The target is a DUF4494 domain-containing protein from Dothideomycetidae, possibly just one domain of it. Its binding site is a largely hydrophobic set of strands, bordered by helix and loop residues.

Target sequence: MTKWYSSKTVYRSETGKVYHGAEEMKAWMTELFYSFEANKHIPEYYVQYKVDGATKIHVGFRRLLWIKGNTGPEPDTDTPVAWICEIGPADDPDAYLGLQFKTSSIHWDKTQTVALLKKKLPSDL

The starting design is a helical minibinder of 65 residues: MSEKMKKAMKKMKEYEKKKNKEIEENFPDYSEDDLADMKFIAKTFGISNIASEFGVDPVELFILN

The two are predicted to dock like this:
């Protein structure tokens, strides 16, 4: 995961939970994809801006999710997402383009997705 | 490496080359550093979408790319 995330990265999820470093980001990503057959992320806008000498990037996209068992063409949910990140020079040698996520946060309403997961998966939330 | 993962990795190389060229052509007023940020983000979207397209673990594809 150090190809993408600094060993010093700080990530804030949509619930406010904070993840530190590349290993916790791997665990978060595994948890995210656990319940889904497929996903598609469709970028809609990209805004770059400077704050206190740092570059921040706001990415708006649609998150299309197919819950496990849905092999059809239509997603179960289609949700707007805001992803706010700081990309900078890599702290680790294997990084893509010499860059890593230094900090990031994600903002989306997962209410509909969670409701559908409760109906389709035999699991407690 | 599985055959599905080999195909996904090949698609990633094709996607990256095509997308990086598209970014350079569509945003001529951006600095090289700003274009690099866009290419970095575009590849993360490519990994997630291509992993889903080929039925491979997106976490594994992130690690391999």
């Amino acid at each position: 995961m150090t190809k993408w995330y600094s060993s010093k990265t700080v990530y804030r999820s949509e619930t406010g939970k904070v993840y530190h470093g590349a290993e916790e980001m791997k665990a978060w990503m595994t948890e995210l994809f656990y319940s889904f057959e497929a996903n598609k992320h469709i970028p809609e806008y990209y805004v770059q801006y400077k704050v206190d000498g740092a570059t921040k990037i706001h990415v708006g996209f649609r998150r299309l999710l197919w819950i496990k068992g849905n092999t059809g063409p239509e997603p179960d949910t289609d949700t707007p997402v805001a992803w706010i990140c700081e990309i900078g020079p890599a702290d680790d040698p294997d990084a893509y383009l010499g860059l890593q996520f230094k900090t990031s946060s994600i903002h989306w309403d997962k209410t509909q997705t969670v409701a559908l997961l409760k109906k389709k998966l035999p699991s407690d939330l | 490496m599985s055959e599905k993962m080999k195909k996904a990795m090949k698609k990633m190389k094709e996607y990256e080359k095509k997308k990086n060229k598209e970014i350079e052509e569509n945003f001529p007023d951006y600095s090289e550093d700003d274009l690099a940020d866009m290419k970095f983000i575009a590849k993360t979207f490519g990994i997630s979408n291509i992993a889903s397209e080929f039925g491979v673990d997106p976490v594994e594809l992130f690690i391999l790319n």

All structures and effects described here are computed, and none is confirmed by experiment. Each mutant is made from, and compared with, the best design so far, called the incumbent.

Q: Characterise the predicted binding outcome of F62M.

A: Predicted binding improves, and this mutant becomes the incumbent. In binder helix 3, Met62 keeps phenylalanine's packing against target Met1, Trp4 and Met29 and its backbone hydrogen bond to Trp4, and also reaches Tyr5. The flexible chain probably fits this hydrophobic patch better, although its neighbours give up some packing.

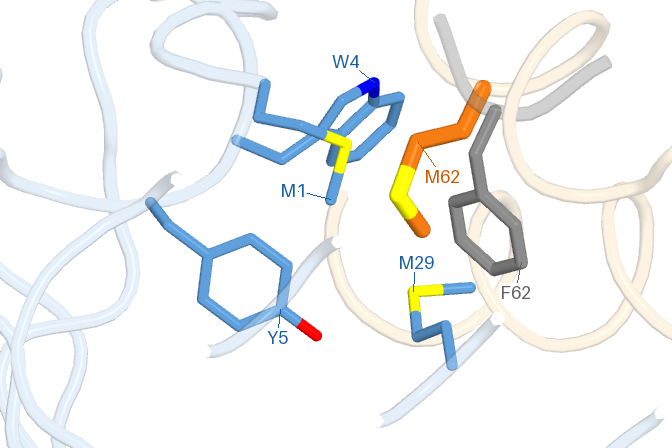
F62M beside target Met1, Trp4, Tyr5 and Met29, with the old side chain gray, the new one orange and target residues blue. Throughout, dashed lines are the polar contacts of just the one model drawn; the text goes by what most predictions agree on, which may be fewer bonds.

Q: Is the F40Y, P58L, M62W mutant predicted to bind more tightly than the incumbent?

A: No; predicted binding is far weaker. Binder Tyr40 gains target Tyr96 and a hydrogen bond to the Leu99 backbone, but loses Gln100. Binder Leu58 still meets target Phe33, while Trp62 loses target Met1. Added bulk may be the trouble, but no single mutation can be blamed.

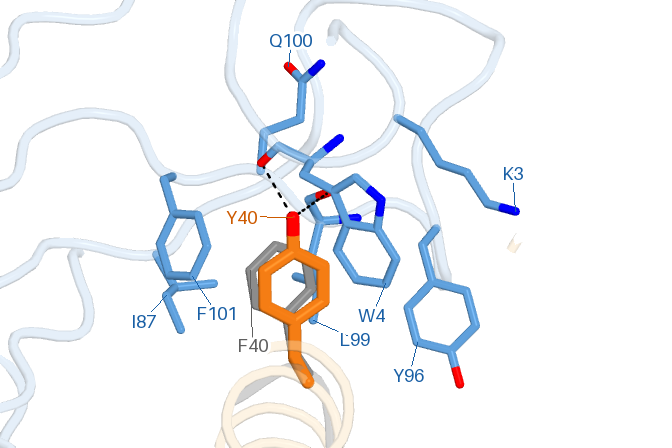
F40Y among target Trp4, Ile87, Tyr96, Leu99, Gln100 and Phe101.

Q: Could D37A boost the binder's affinity for the target?

A: No, it is predicted to reduce binding sharply. In binder helix 2, Asp37 forms a salt bridge with target Lys50 and a hydrogen bond with Thr55. Alanine's side chain can make neither, and the mutant cannot be placed reliably, so these links may help position this incumbent.

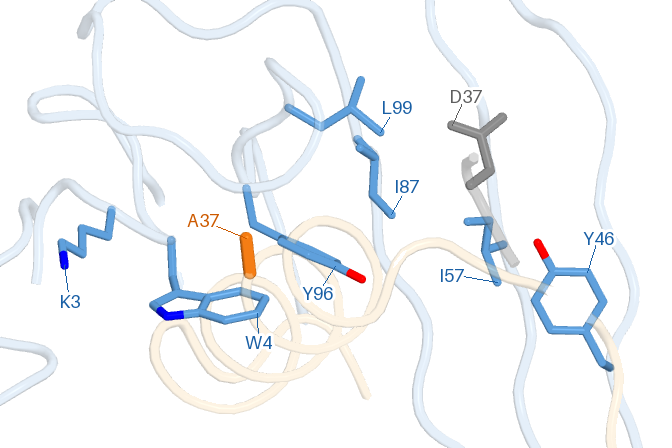
D37A, laid onto the earlier pose, near target Tyr46, Ile57, Ile87 and Leu99.

Q: State how K39R, F45L and S48I alter the modelled interaction.

A: The modelled interaction is diminished. Binder Leu45 keeps target Pro43 and Trp83 but loses His41, Val59 and Phe61, suggesting an underfilled pocket. Binder Ile48 trades hydrogen bonds to target Asn39 and His41 for packing, and Arg39 only grazes target Leu97, where lysine rests. Any of these could contribute.

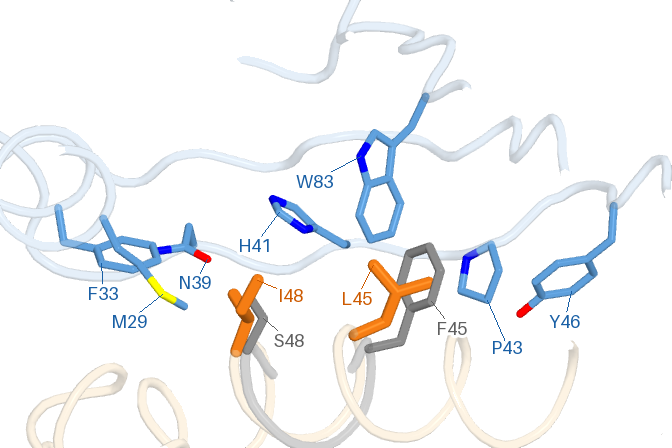
F45L and S48I near target Phe33, Asn39, His41, Pro43 and Trp83.

Q: Characterise the expected outcome of K43V, S52I and N65I.

A: Binding is predicted to be impaired. Binder Val43 retains target Trp4 and Tyr96, and the terminal Ile65 engages target Lys3 and Trp4. However, binder Ile52 loses serine's hydrogen bond to the target's Asn39 backbone, and binder Ser48 loses its bond to target His41. These losses may outweigh the gains.

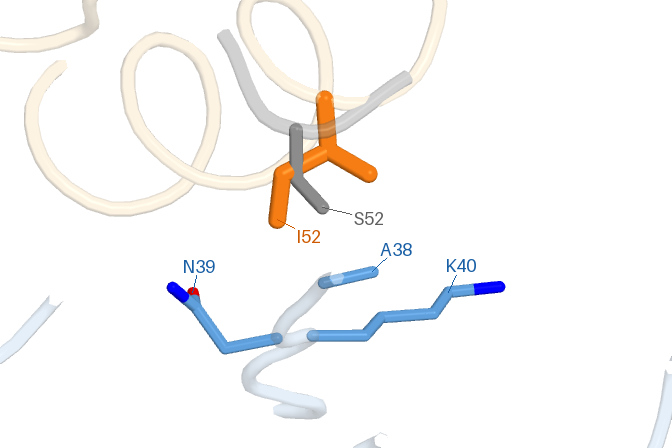
S52I beside target Ala38, Asn39 and Lys40.

Q: Does the T44W mutant bind more tightly than the incumbent in the prediction?

A: No, predicted binding is essentially unchanged, so Thr44 stays. At this helix 2 position, threonine lies against target Trp4 and Phe101, whereas tryptophan meets Trp83 and Phe101. Exchanging one aromatic partner for another appears to be an even trade.

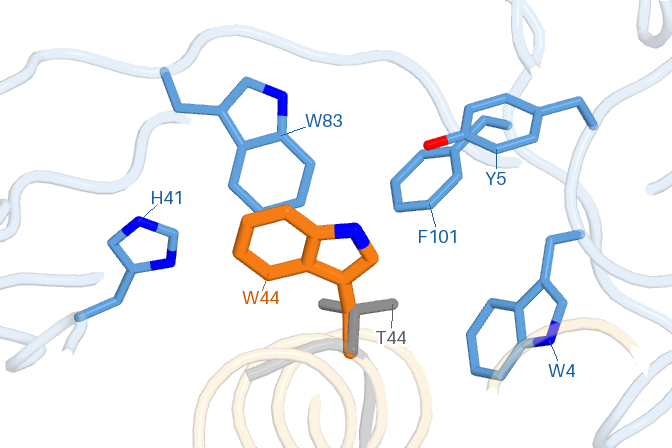
T44W among target Trp4, Trp83 and Phe101.

Q: Could A36E boost affinity?

A: No, computed binding drops steeply. Both side chains at this helix 2 position merely brush target Leu97 and Leu99, and elsewhere binder Glu16 loses its packing with target Tyr96. A charge beside leucines may be costly, but the contacts do not explain so large a fall.

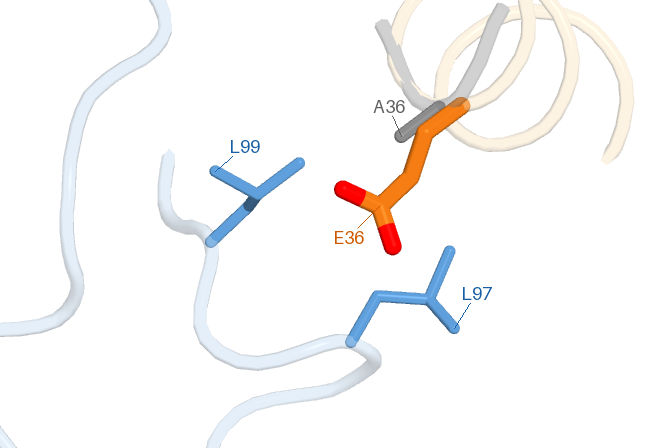
A36E beside target Leu97 and Leu99.

Q: State how D37A, I41M and M62F alter the interaction.

A: The predicted interaction is greatly diminished, and no dependable binding arrangement emerges. The mutant removes the salt bridge to target Lys50, replaces an isoleucine nestled against target Tyr46, Ile57 and Trp83, and undoes F62M. D37A alone has a similar effect on this incumbent, so little can be inferred about I41M.

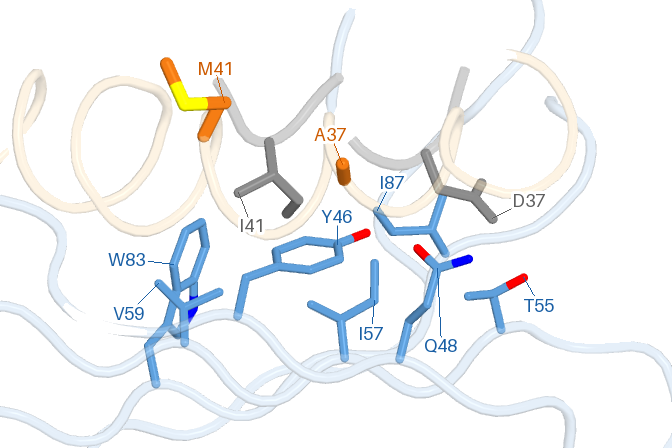
I41M and D37A, laid onto the earlier pose, near target Tyr46, Thr55, Ile57 and Trp83.

Q: Characterise the binding outcome of D37H, K39M and I41K.

A: Modelled binding is severely impaired, and the binder shifts. Its His37 touches target Thr55, Ile87 and Leu99 without aspartate's polar links, while Met39 scarcely reaches target Leu97. Binder Lys41 loses target Ile57, Trp83, Ile87 and Phe101. Putting a charge into that hydrophobic patch is a plausible cause, though not an isolated one.

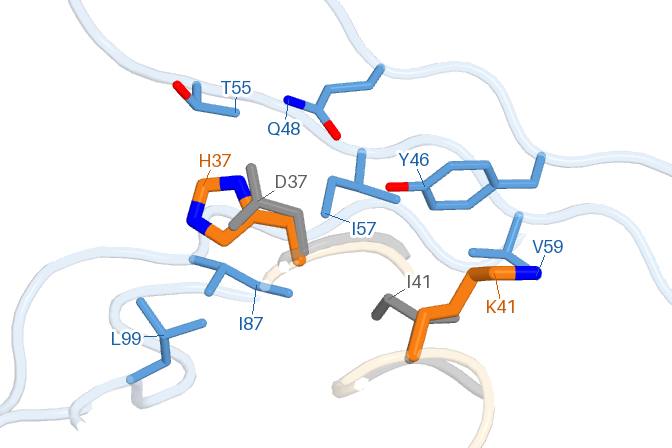
D37H and I41K near target Tyr46, Thr55, Val59 and Ile87.

Q: Is the D37A, F54H, I63E mutant expected to bind more tightly than the incumbent?

A: Yes, it is predicted to bind more tightly, and all three mutations are carried forward. Binder Glu63 keeps isoleucine's contacts with target Met1 and Lys3 and adds a salt bridge to Lys26. Binder Ala37 gives up its links to target Lys50 and Thr55, and binder position 54 has no steady contact before or after. The new bridge may compensate, but F54H could also act indirectly. Evidently the cost of D37A depends on, or is offset by, the accompanying mutations.

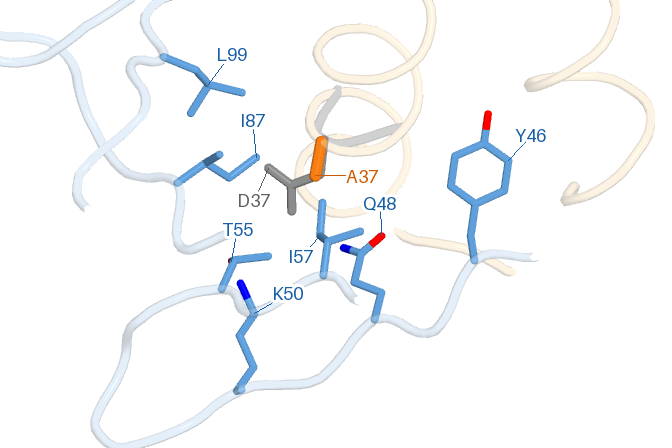
D37A near target Gln48, Lys50, Thr55 and Ile57.

Q: Could E16F, P58I and M62Y boost affinity?

A: No, they are expected to reduce binding. In binder helix 1, Phe16 touches target Tyr96 without glutamate's hydrogen bond. Binder Ile58 keeps target Phe33, while Tyr62 loses target Tyr5. This fits a preference for methionine at position 62, without separating the three effects.

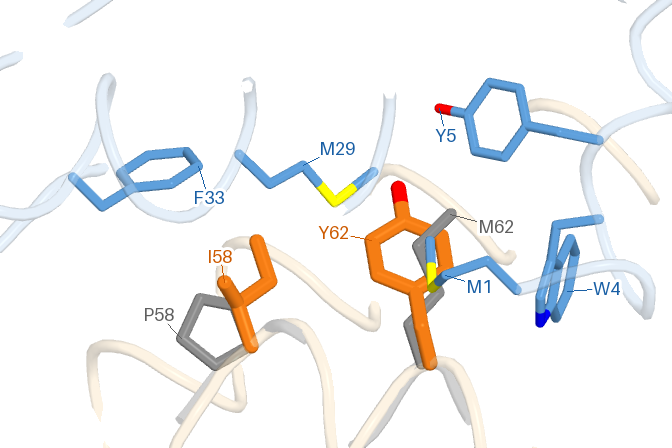
M62Y and P58I near target Met1, Trp4, Tyr5, Met29 and Phe33.

Q: State how E16I alters the interaction.

A: It leaves the predicted interaction about the same, and the incumbent stays. Binder Ile16 hardly reaches target Tyr96, to which glutamate hydrogen-bonds, and binder Ser48 loses its bond to target Asn39. Neither bond seems essential here.

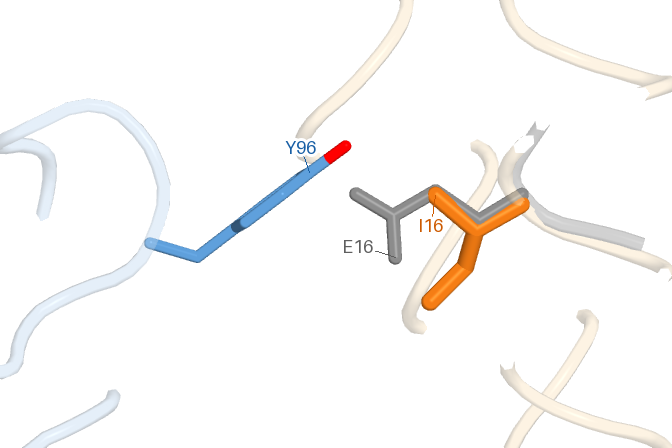
E16I beside target Tyr96.

Q: Characterise the binding outcome of S52L.

A: Predicted binding is impaired. In binder helix 2, Leu52 gains packing against target Phe33 and Ala38 but forfeits serine's hydrogen bond to the Asn39 backbone. Binder Ser48 also releases target Asn39. Together with the mutant containing S52I, this suggests that a small polar residue suits this strand better than a hydrophobic one.

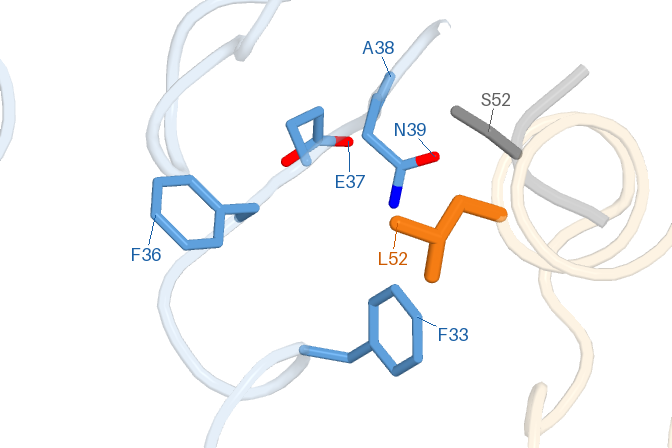
S52L near target Phe33, Ala38 and Asn39.

Q: Is the F45I, N49W, M62L mutant predicted to bind more tightly than the incumbent?

A: No; modelled binding is much weaker. Binder Ile45 keeps only target Pro43 from phenylalanine's pocket, Trp49 loses the hydrogen bond to the target's His41 backbone, and Leu62 loses target Tyr5. A smaller residue at position 45 again accompanies a decline, though all three mutations may matter.

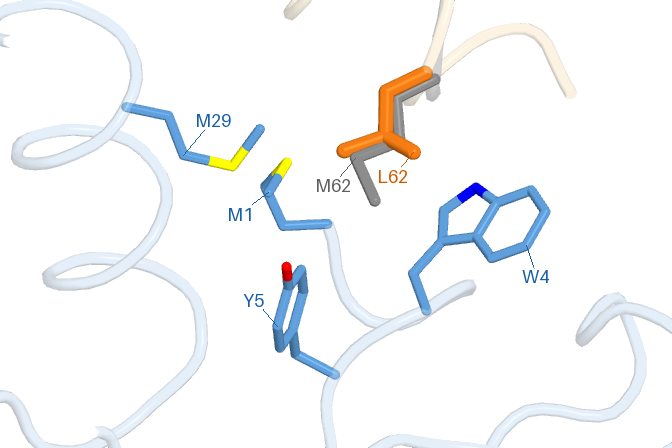
M62L among target Met1, Trp4, Tyr5 and Met29.

Q: Could E16K, D34N and K43P boost affinity?

A: No, predicted binding falls greatly, and the binder moves. Its Lys16 and Asn34 lose hold of target Tyr96 and Gln48 respectively, while Pro43 keeps target Trp4 but loses Tyr96. Proline lacks the backbone hydrogen that a helix uses for bonding, so it may distort helix 2, though its effect is not isolated.

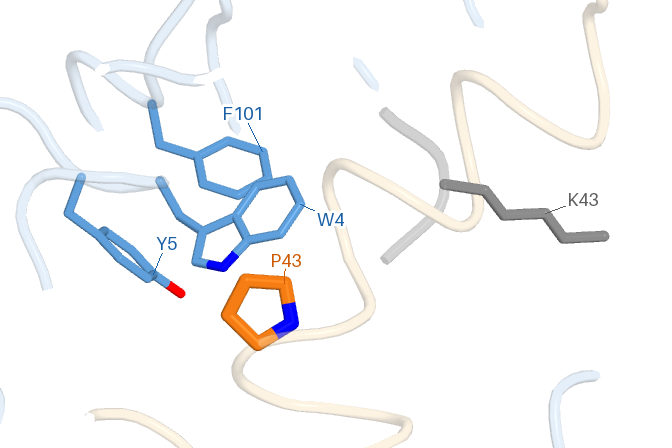
K43P, with the old binder laid onto the new pose, near target Trp4, Tyr5 and Phe101.

Q: State how V59Y alters the interaction.

A: The computed interaction is essentially unaltered, and the mutation is not kept. In binder helix 3, Tyr59 retains target Lys26 and Met29 and adds Met1. Neighbouring binder residues lose packing with target Phe33 and Met29 and the salt bridge to Lys26, so gains and losses may cancel.

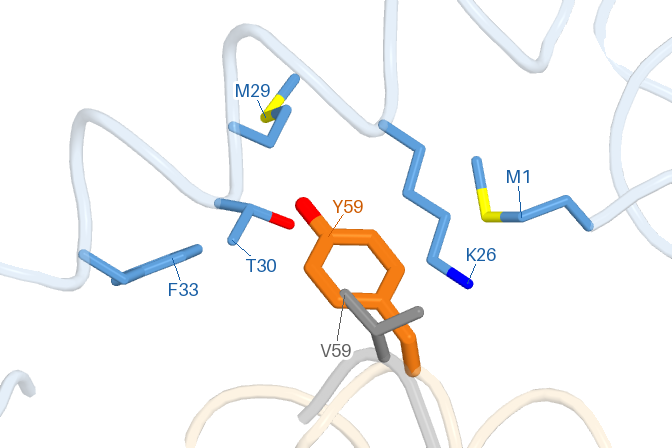
V59Y near target Met1, Lys26, Met29 and Phe33.

The best design overall carries D37A, F54H, F62M and I63E. It is predicted to bind far better than the starting design, with a confidently modelled interface.

Final sequence: MSEKMKKAMKKMKEYEKKKNKEIEENFPDYSEDDLAAMKFIAKTFGISNIASEHGVDPVELMELN

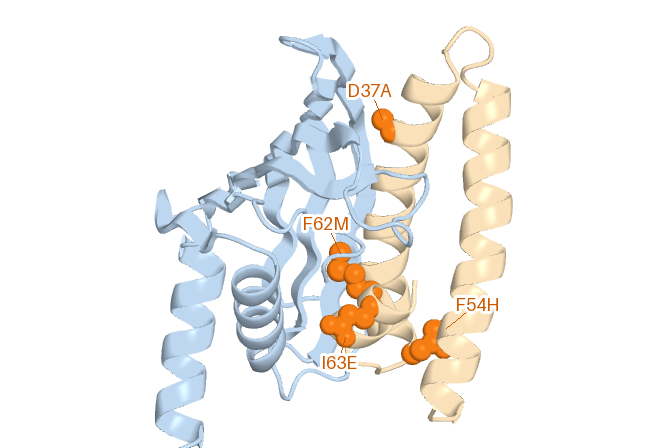
The whole final complex, with the target pale blue, the binder pale orange and side chains that differ from the start as orange spheres.

The predictions favor a hydrophobic face on binder helix 2, with Phe40, Ile41 and Phe45 against the target's strands and an aromatic ring at position 45 to fill its pocket. Beside this face, they favor compact polar residues, binder Ser48, Asn49 and Ser52, bonding to target Asn39 and His41; the evidence is most direct for Ser52. On helix 3, they favor flexible Met62 against the target's N-terminal residues and Met29, and probably an acidic residue at position 63 facing target Lys26.

Binder positions 16, 44 and 59 tolerate the single replacements tried. The predictions argue against glutamate at position 36, a bulky hydrophobic residue at 52, and removing Asp37 without compensating changes. Less certainly, since they appear only in combinations, lysine at 41, proline at 43 and smaller aliphatic residues at 45 are also best avoided.